# Mutations in a minibinder against toxin ParE1/3/4

The target is toxin ParE1/3/4.

Target sequence: MVQIKWAKRALHDLHEIYEFIATDSPRYAQIQVERIQESVLNLAKFPSLGRQVPEFPHLPYREVLVGNYRVLYRVEEKAGRILVMSVVHGRRLLKEPPNYG

Starting binder sequence: MIEKLNKVLKKVLKKIKKKNPKKEEFYKYMHPALIFTLEVQNAIVDEDYDPEEIEDIKSSWKNFFSNLPEELKELFKELHEFIIELLEEKLKQ

This is the structural model for those sequences.
Amino acid sequence: MVQIKWAKRALHDLHEIYEFIATDSPRYAQIQVERIQESVLNLAKFPSLGRQVPEFPHLPYREVLVGNYRVLYRVEEKAGRILVMSVVHGRRLLKEPPNYG
Amino acid sequence: MIEKLNKVLKKVLKKIKKKNPKKEEFYKYMHPALIFTLEVQNAIVDEDYDPEEIEDIKSSWKNFFSNLPEELKELFKELHEFIIELLEEKLKQ
Repeated sequence: MVQIKWAKRALHDLHEIYEFIATDSPRYAQIQVERIQESVLNLAKFPSLGRQVPEFPHLPYREVLVGNYRVLYRVEEKAGRILVMSVVHGRRLLKEPPNYG
Repeated sequence: MIEKLNKVLKKVLKKIKKKNPKKEEFYKYMHPALIFTLEVQNAIVDEDYDPEEIEDIKSSWKNFFSNLPEELKELFKELHEFIIELLEEKLKQ
């Protein structure tokens, strides 16, 4: 099982997701954020579970889908951890790799 | 220790939802608790956090905990004690 680090951008994304949904339902917002966090915990057991990010197929970035959200991450082999780089809505087309933020 | 931190967080959040399923106001406190816990995990696993940053995280968490409604303080007590323990152990390093 590898360690998990959340980039500051990824934590900000979780907060933005929460705030967007919470205007209608704080309960539903929390459920969605918890689903994302739990999916990331599962990645610590299976770091290669995610697929290549389609926008950048030659970069060592992976993603898993959680509901309507894409969780973008990479494996940091030397550190023995995964880095969660960002969490974006599934309809959002990435124009740049996440690590330029 | 990070695995235990996640288990304690999950236990607390599940307990709040089970005992108060229709009190949506409590979900507003659950969100920052989750985010703080993720920041604590970062501080434990990331060697780039300096002692001042760790003290800031600890102070911010203490302020959050102290301002919780009393019902939630009891439910978050175990998580609070473990977060403080982890951050203080990191400061010793």

All structures and outcomes are computed, so each gain or loss in binding is a prediction rather than a measurement.

## Glu24→Lys

With the starting design as the current lead, Glu24→Lys in binder helix 2 leaves predicted binding essentially unchanged. The glutamate only grazes target Ser25, Pro26 and Arg27, and the lysine only Pro26. A hydrogen bond from the backbone of binder Pro21 to target Arg27 also disappears. Tolerance of a charge reversal suggests that this peripheral side chain contributes little. The mutation is not kept.

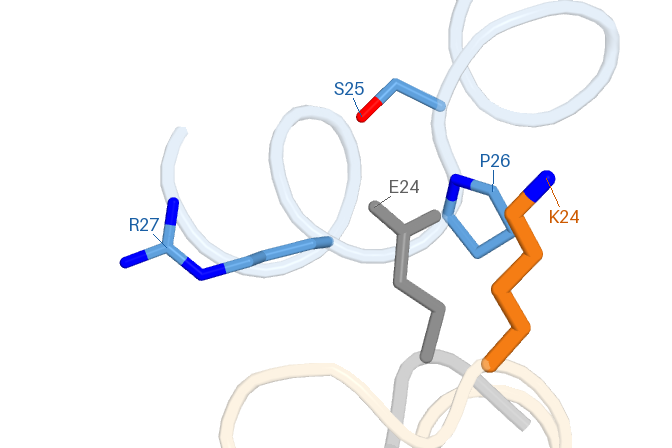
Binder Glu24→Lys, with the old side chain in gray, the new one in orange, and target Ser25, Pro26 and Arg27 in blue. In every panel, a dashed line is a polar contact in that particular model; the text counts only contacts that most of the models share.

## Glu24→Lys and Leu34→Arg

Combining Glu24→Lys with Leu34→Arg, both in helix 2, gives a predicted loss, and the current lead stands. Binder Leu34 rests against target Val33 and Glu34. Arginine retains these contacts and forms hydrogen bonds to target Gln30 and Gln37, while binder Lys24 makes no lasting contact. However, binder Leu13 leaves target Glu34, and the backbones of binder Pro21 and His31 lose their bonds to target Arg27 and Gln30, respectively.

Because Glu24→Lys alone is neutral, the arginine is the likely cause. Its new bonds may not repay the cost of placing a long, charged side chain against a partly nonpolar surface.

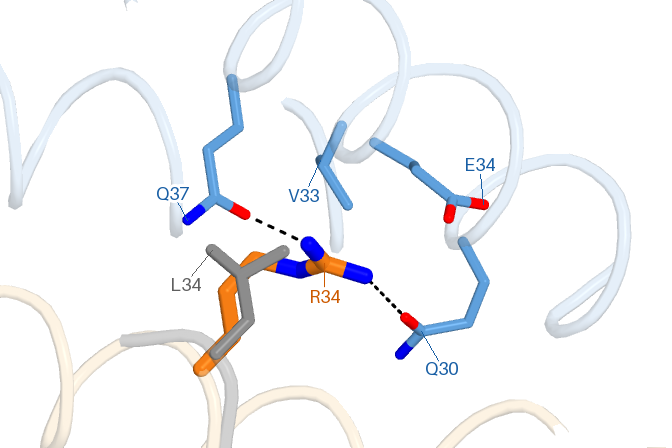
Binder Leu34→Arg with target Gln30, Val33, Glu34 and Gln37.

## His31→Val

His31→Val in helix 2 produces a large predicted loss and is discarded. The histidine lies against target Tyr18 and forms hydrogen bonds to target His15 and, through its backbone, Gln30. Valine touches target Tyr18, Gln30 and Val33 but makes neither bond.

Other contacts shift too: binder Lys28 and Pro32 engage target Tyr18 and binder Leu34 reaches target Gln37, while binder Leu13 and Pro21 lose their partners. A short, β-branched residue probably fills this site between target helices less well than a flat ring.

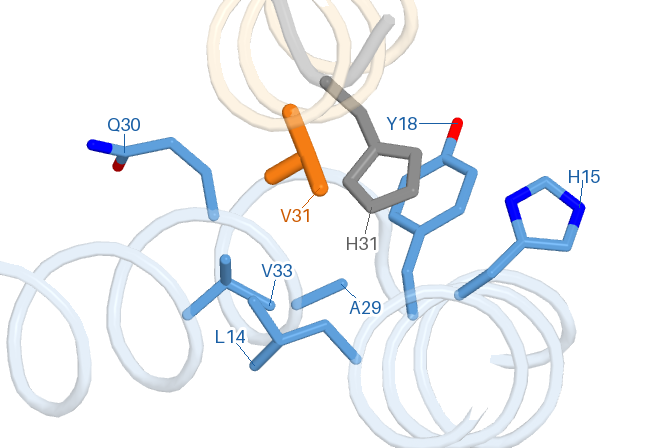
Binder His31→Val with target Leu14, His15, Tyr18, Gln30 and Val33.

## Glu24→Gly

The Glu24→Gly mutant shows no appreciable predicted change and is not adopted. Of the glutamate's faint contacts with target Ser25, Pro26 and Arg27, only that with Pro26 remains. Even removing the side chain appears to cost little at this edge.

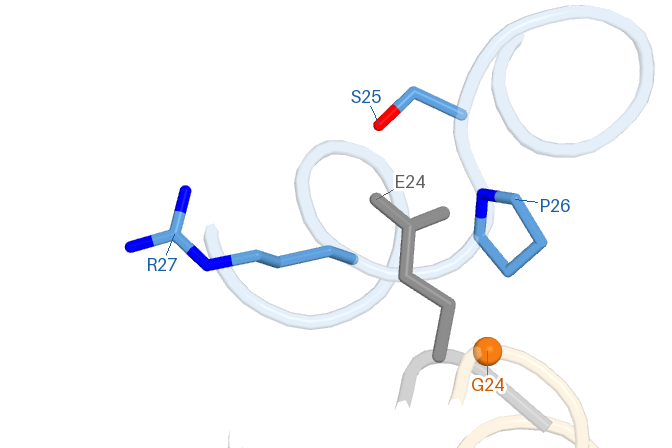
Binder Glu24→Gly with target Ser25, Pro26 and Arg27.

## Phe26→Tyr

Phe26→Tyr in helix 2 is predicted to be neutral, leaving the current lead in place. Neither ring makes sustained contact with the target, so the added hydroxyl gains no partner there. The backbone bond from binder Pro21 to target Arg27 is lost without evident penalty.

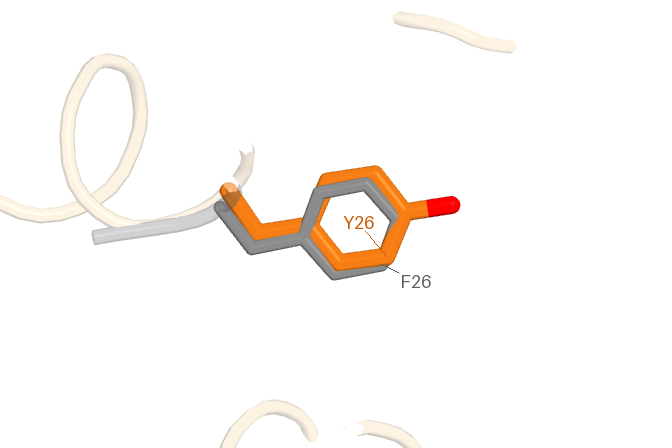
Binder Phe26→Tyr, with no target residue close enough to be drawn.

## Leu86→Ala

Predicted binding holds steady with Leu86→Ala in helix 4, which is not carried forward. Both side chains lie outside the interface. Binder Pro21 again loses its bond to target Arg27, suggesting that this interaction is easily disturbed and of little importance.

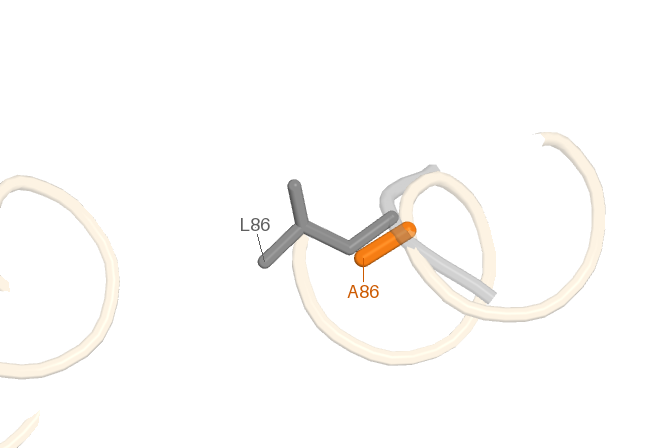
Binder Leu86→Ala, with no target residue near enough to show.

## Val45→Asp

A predicted loss follows Val45→Asp at the end of helix 2, and the mutation is dropped. Both side chains lie against target Gln3, so the contacts do not explain the result. Aspartate may pay a price for shedding water against this target strand, or for placing a negative charge beside binder Asp46.

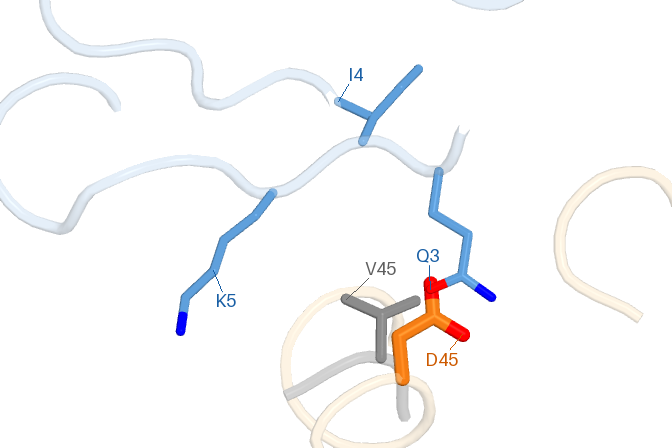
Binder Val45→Asp with target Gln3, Ile4 and Lys5.

## Glu3→Gln and Asn6→Ile

Together, Glu3→Gln and Asn6→Ile in helix 1 bring neither a predicted gain nor a loss. The glutamine settles against target Met1, which the glutamate only skims, and the isoleucine takes over the asparagine's contact with target Leu41. Binder Lys10 gains contact with target Glu38, while binder Leu34 parts from target Glu34. Although isoleucine is a natural partner for leucine, the pair of mutations offers no net advantage and is not kept.

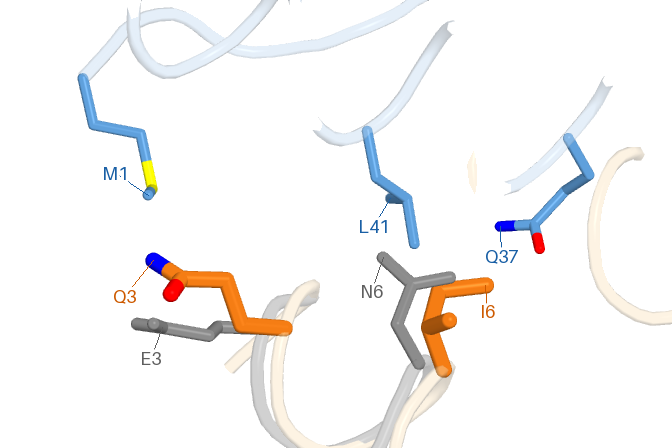
Binder Glu3→Gln and Asn6→Ile with target Met1, Gln37 and Leu41.

## Met30→Asn

Met30→Asn in helix 2 results in a predicted loss, so the current lead remains. Either residue touches target Gln30, while in the mutant binder Leu34 shifts from target Glu34 to Gln37. These small differences do not clearly account for the outcome. Asparagine is shorter, more polar and less favorable in a helix than methionine, and may support this part of the interface less well.

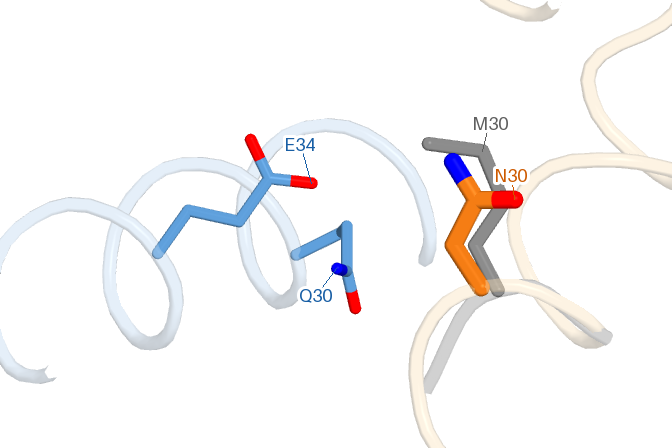
Binder Met30→Asn with target Gln30 and Glu34.

## Lys10→Ala

With Lys10→Ala in helix 1, predicted binding is about the same, and the mutant is set aside. The lysine only brushes target Glu38, and alanine has no persistent target contact. There appears to be little interaction to lose.

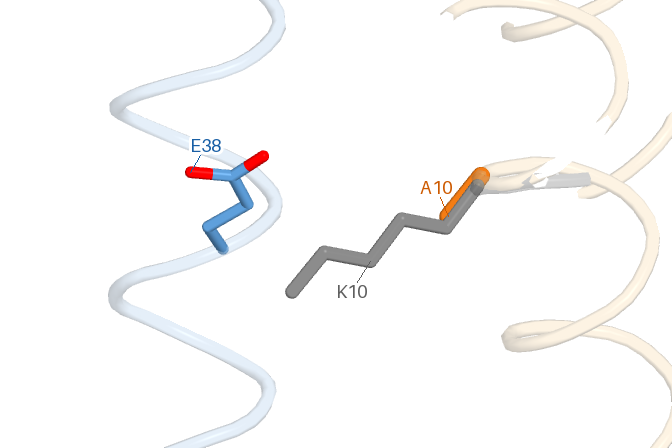
Binder Lys10→Ala with target Glu38.

## Lys10→Arg

Lys10→Arg is also neutral in the prediction and is not retained. In place of the lysine's marginal contact, arginine forms a salt bridge with target Glu38 and a hydrogen bond to target Gln37. Binder His31 gains contact with target Val33, and binder Pro21 loses its bond to target Arg27. Polar interactions at a protein surface compete with water, which may explain why the added bonds bring no gain.

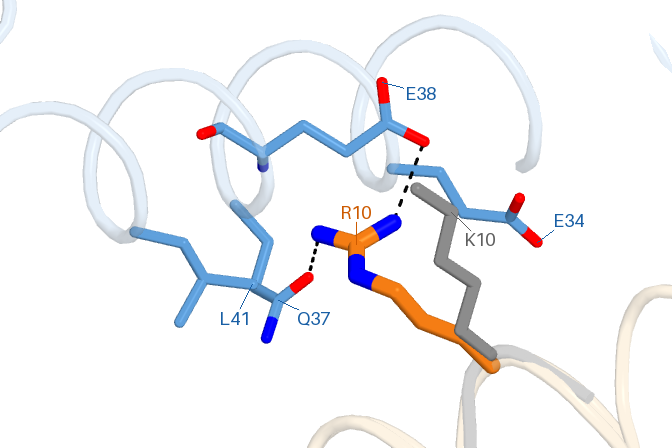
Binder Lys10→Arg with target Glu34, Gln37, Glu38 and Leu41.

## Lys17→Tyr and Ser59→Lys

The mutant carrying Lys17→Tyr in helix 1 and Ser59→Lys in helix 3 matches the current lead in predicted binding and does not replace it. Binder Lys17 forms a salt bridge with target Glu34, whereas tyrosine hydrogen-bonds to that glutamate and lies against both it and target Ile31. Binder Leu34 moves from target Glu34 to Gln37, and position 59 stays out of contact. One set of interactions seems to substitute for another of similar value.

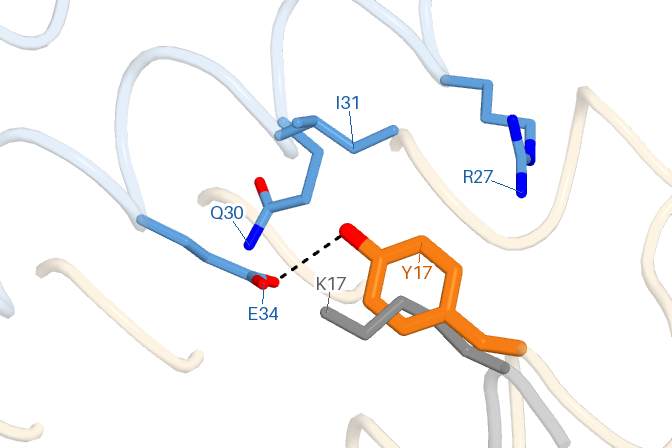
Binder Lys17→Tyr with target Arg27, Gln30, Ile31 and Glu34.

## Ile2→Gln and Val45→Phe

No clear predicted change accompanies Ile2→Gln in helix 1 with Val45→Phe in helix 2, and neither is kept. Binder Ile2 scarcely reaches target Gln3, while glutamine rests on it and bonds to the backbone of target Val2 and Ile4. Phenylalanine preserves the valine's contact with target Gln3, and the bond from binder Pro21 to target Arg27 lapses. Position 45 apparently accepts a larger nonpolar residue, at least in this combination.

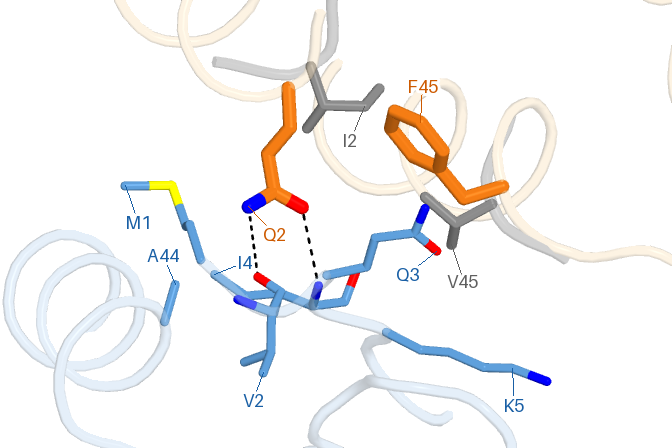
Binder Ile2→Gln and Val45→Phe with target Met1, Val2, Gln3, Ile4 and Lys5.

## His31→Phe and Asp56→Lys

His31→Phe in helix 2 with Asp56→Lys in helix 3 gives a predicted gain, and this mutant becomes the current lead. Phenylalanine gives up the histidine's hydrogen bond to target His15 but keeps the backbone bond to target Gln30, and its ring nestles among target Leu14, His15, Tyr18 and Val33. Binder Leu34 loses contact with target Val33. Neither residue at position 56 engages the target.

Fuller packing of a largely hydrophobic site is a plausible explanation, and it fits the loss seen with the smaller valine. Neither mutation is tested alone, however, so the charge reversal may also contribute.

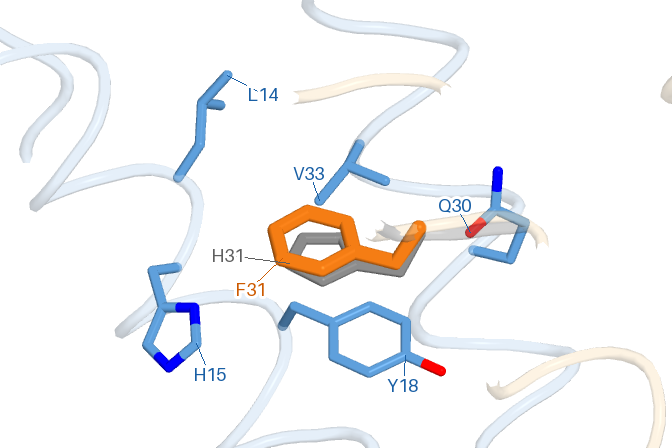
Binder His31→Phe with target Leu14, His15, Tyr18, Gln30 and Val33.

## Asn42→Ile

Asn42→Ile in helix 2 causes a large predicted loss and is rejected. The asparagine lies along target Lys5 and Trp6 and forms a hydrogen bond to the Trp6 backbone. Isoleucine touches target Trp6 and Lys8, but its side chain cannot make that bond. Further along the helix, binder Ile35 loses target Leu14, and binder Tyr27 loses its contact with target Pro26 and a hydrogen bond to target Arg27. The amide probably anchors the helix to the target strand and so helps to position distant residues.

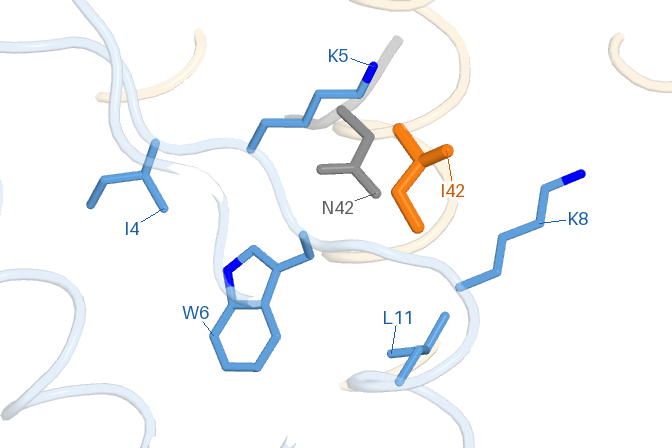
Binder Asn42→Ile with target Ile4, Lys5, Trp6, Lys8 and Leu11.

## Glu24→Lys and Leu34→Phe

Pairing Glu24→Lys with Leu34→Phe leaves predicted binding level with the current lead, which is retained. Binder Leu34 here touches target Glu34, and phenylalanine extends this to target Val33 and Gln37. Binder Leu38 also reaches target Gln37, while position 24 loses its faint contacts. Position 34 seems to have room for a bulky side chain, suggesting that arginine's difficulty lies more in charge than in size.

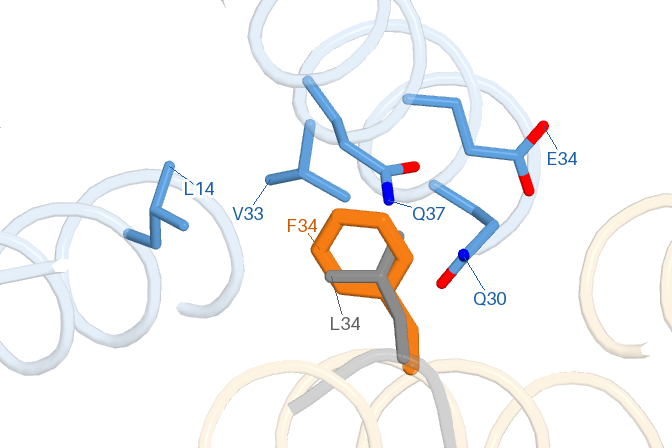
Binder Leu34→Phe with target Leu14, Gln30, Val33, Glu34 and Gln37.

## Glu24→Lys in the Phe31/Lys56 background

On its own, Glu24→Lys again makes no appreciable predicted difference and is not adopted. The glutamate's glancing contacts with target Pro26 and Arg27 vanish, as does the hydrogen bond from binder Tyr27 to target Arg27. That bond alone is therefore unlikely to explain the loss with Asn42→Ile.

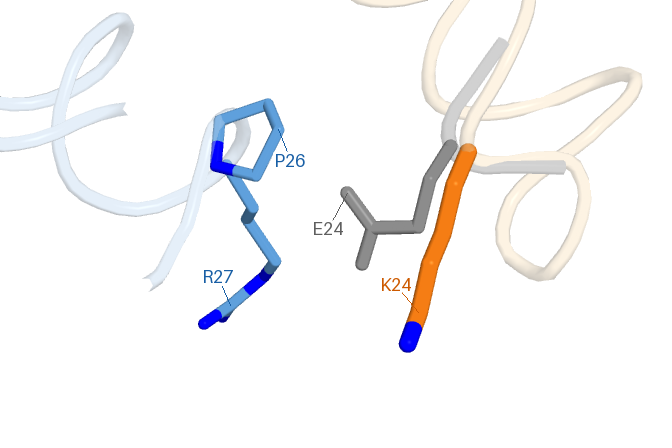
Binder Glu24→Lys with target Pro26 and Arg27.

## Pro32→Ala

Pro32→Ala in helix 2 yields a predicted gain and joins Phe31 and Lys56 in the current lead. Neither proline nor alanine makes sustained contact with the target. Nearby, however, the backbones of binder Tyr27 and Lys28 gain hydrogen bonds to target Tyr18, and binder Glu24 settles against target Pro26. Proline lacks the amide hydrogen needed for regular helical bonding and restricts the backbone, so replacing it may let this segment fit the target more closely.

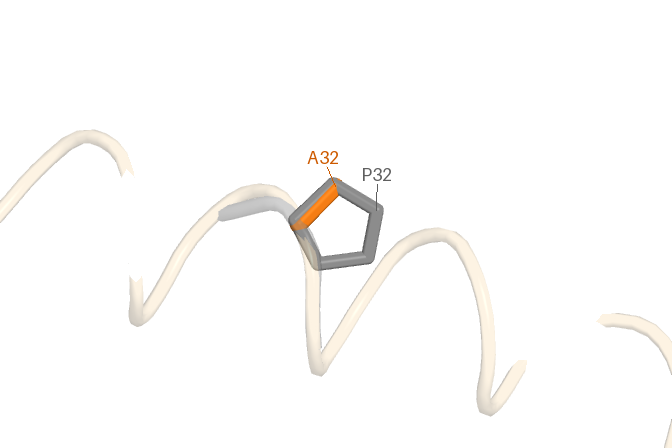
Binder Pro32→Ala, with no target residue close enough to be drawn.

## Met30→Leu

Predicted binding is essentially unaltered by Met30→Leu, which is not kept. Leucine lies against target Gln30 as methionine does. Taken with the loss for asparagine, this suggests that the position suits a nonpolar, helix-favoring residue.

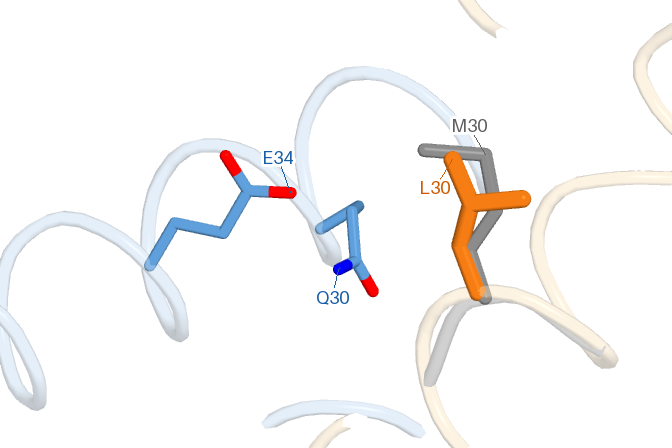
Binder Met30→Leu with target Gln30 and Glu34.

## Final design

The best design carries His31→Phe, Pro32→Ala and Asp56→Lys. It shows a predicted gain over the starting binder, and its interface is modelled with confidence.

Final binder sequence: MIEKLNKVLKKVLKKIKKKNPKKEEFYKYMFAALIFTLEVQNAIVDEDYDPEEIEKIKSSWKNFFSNLPEELKELFKELHEFIIELLEEKLKQ

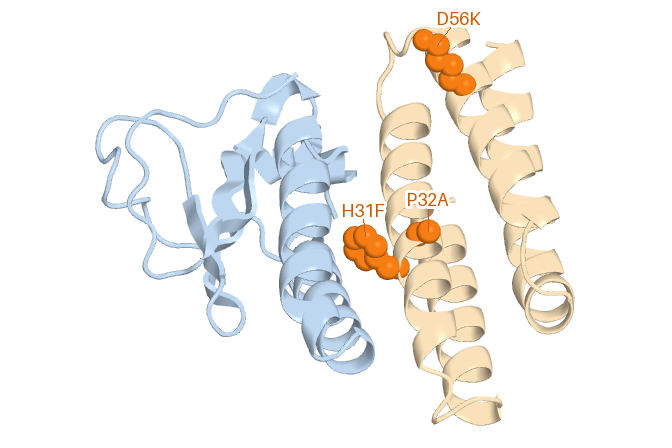
The final complex, with the target in pale blue, the binder in pale orange, and the side chains that differ from the start as orange spheres.

## What the target wants from a binder

The predictions favor an interface carried by binder helix 2, with two especially sensitive positions. Position 31 appears to need a ring among target Leu14, His15, Tyr18 and Val33, with phenylalanine faring best, although it is tested only alongside Lys56. Position 42 favors asparagine, which bonds to the backbone of target Trp6. Nonpolar side chains suit positions 30, 34 and 45, and alanine is preferred to proline at 32.

In the final model, binder Tyr27 lies against target Pro26, Arg27 and Gln30, binder Ile35 against target Leu14, and binder Leu38 against target Trp6 and Leu11. Binder Asp46 forms a salt bridge with target Lys5. None of these binder positions is varied, so their preferences remain untested. Helix 1 adds salt bridges from binder Lys10 and Lys17 to target Glu38 and Glu34, respectively, but its mutants are neutral even when they add polar contacts.

The predictions argue against valine at 31 and isoleucine at 42 most strongly, and also against asparagine at 30, arginine at 34 and aspartate at 45. Overall, they favor a well-seated helix 2 over extra hydrogen bonds at the rim.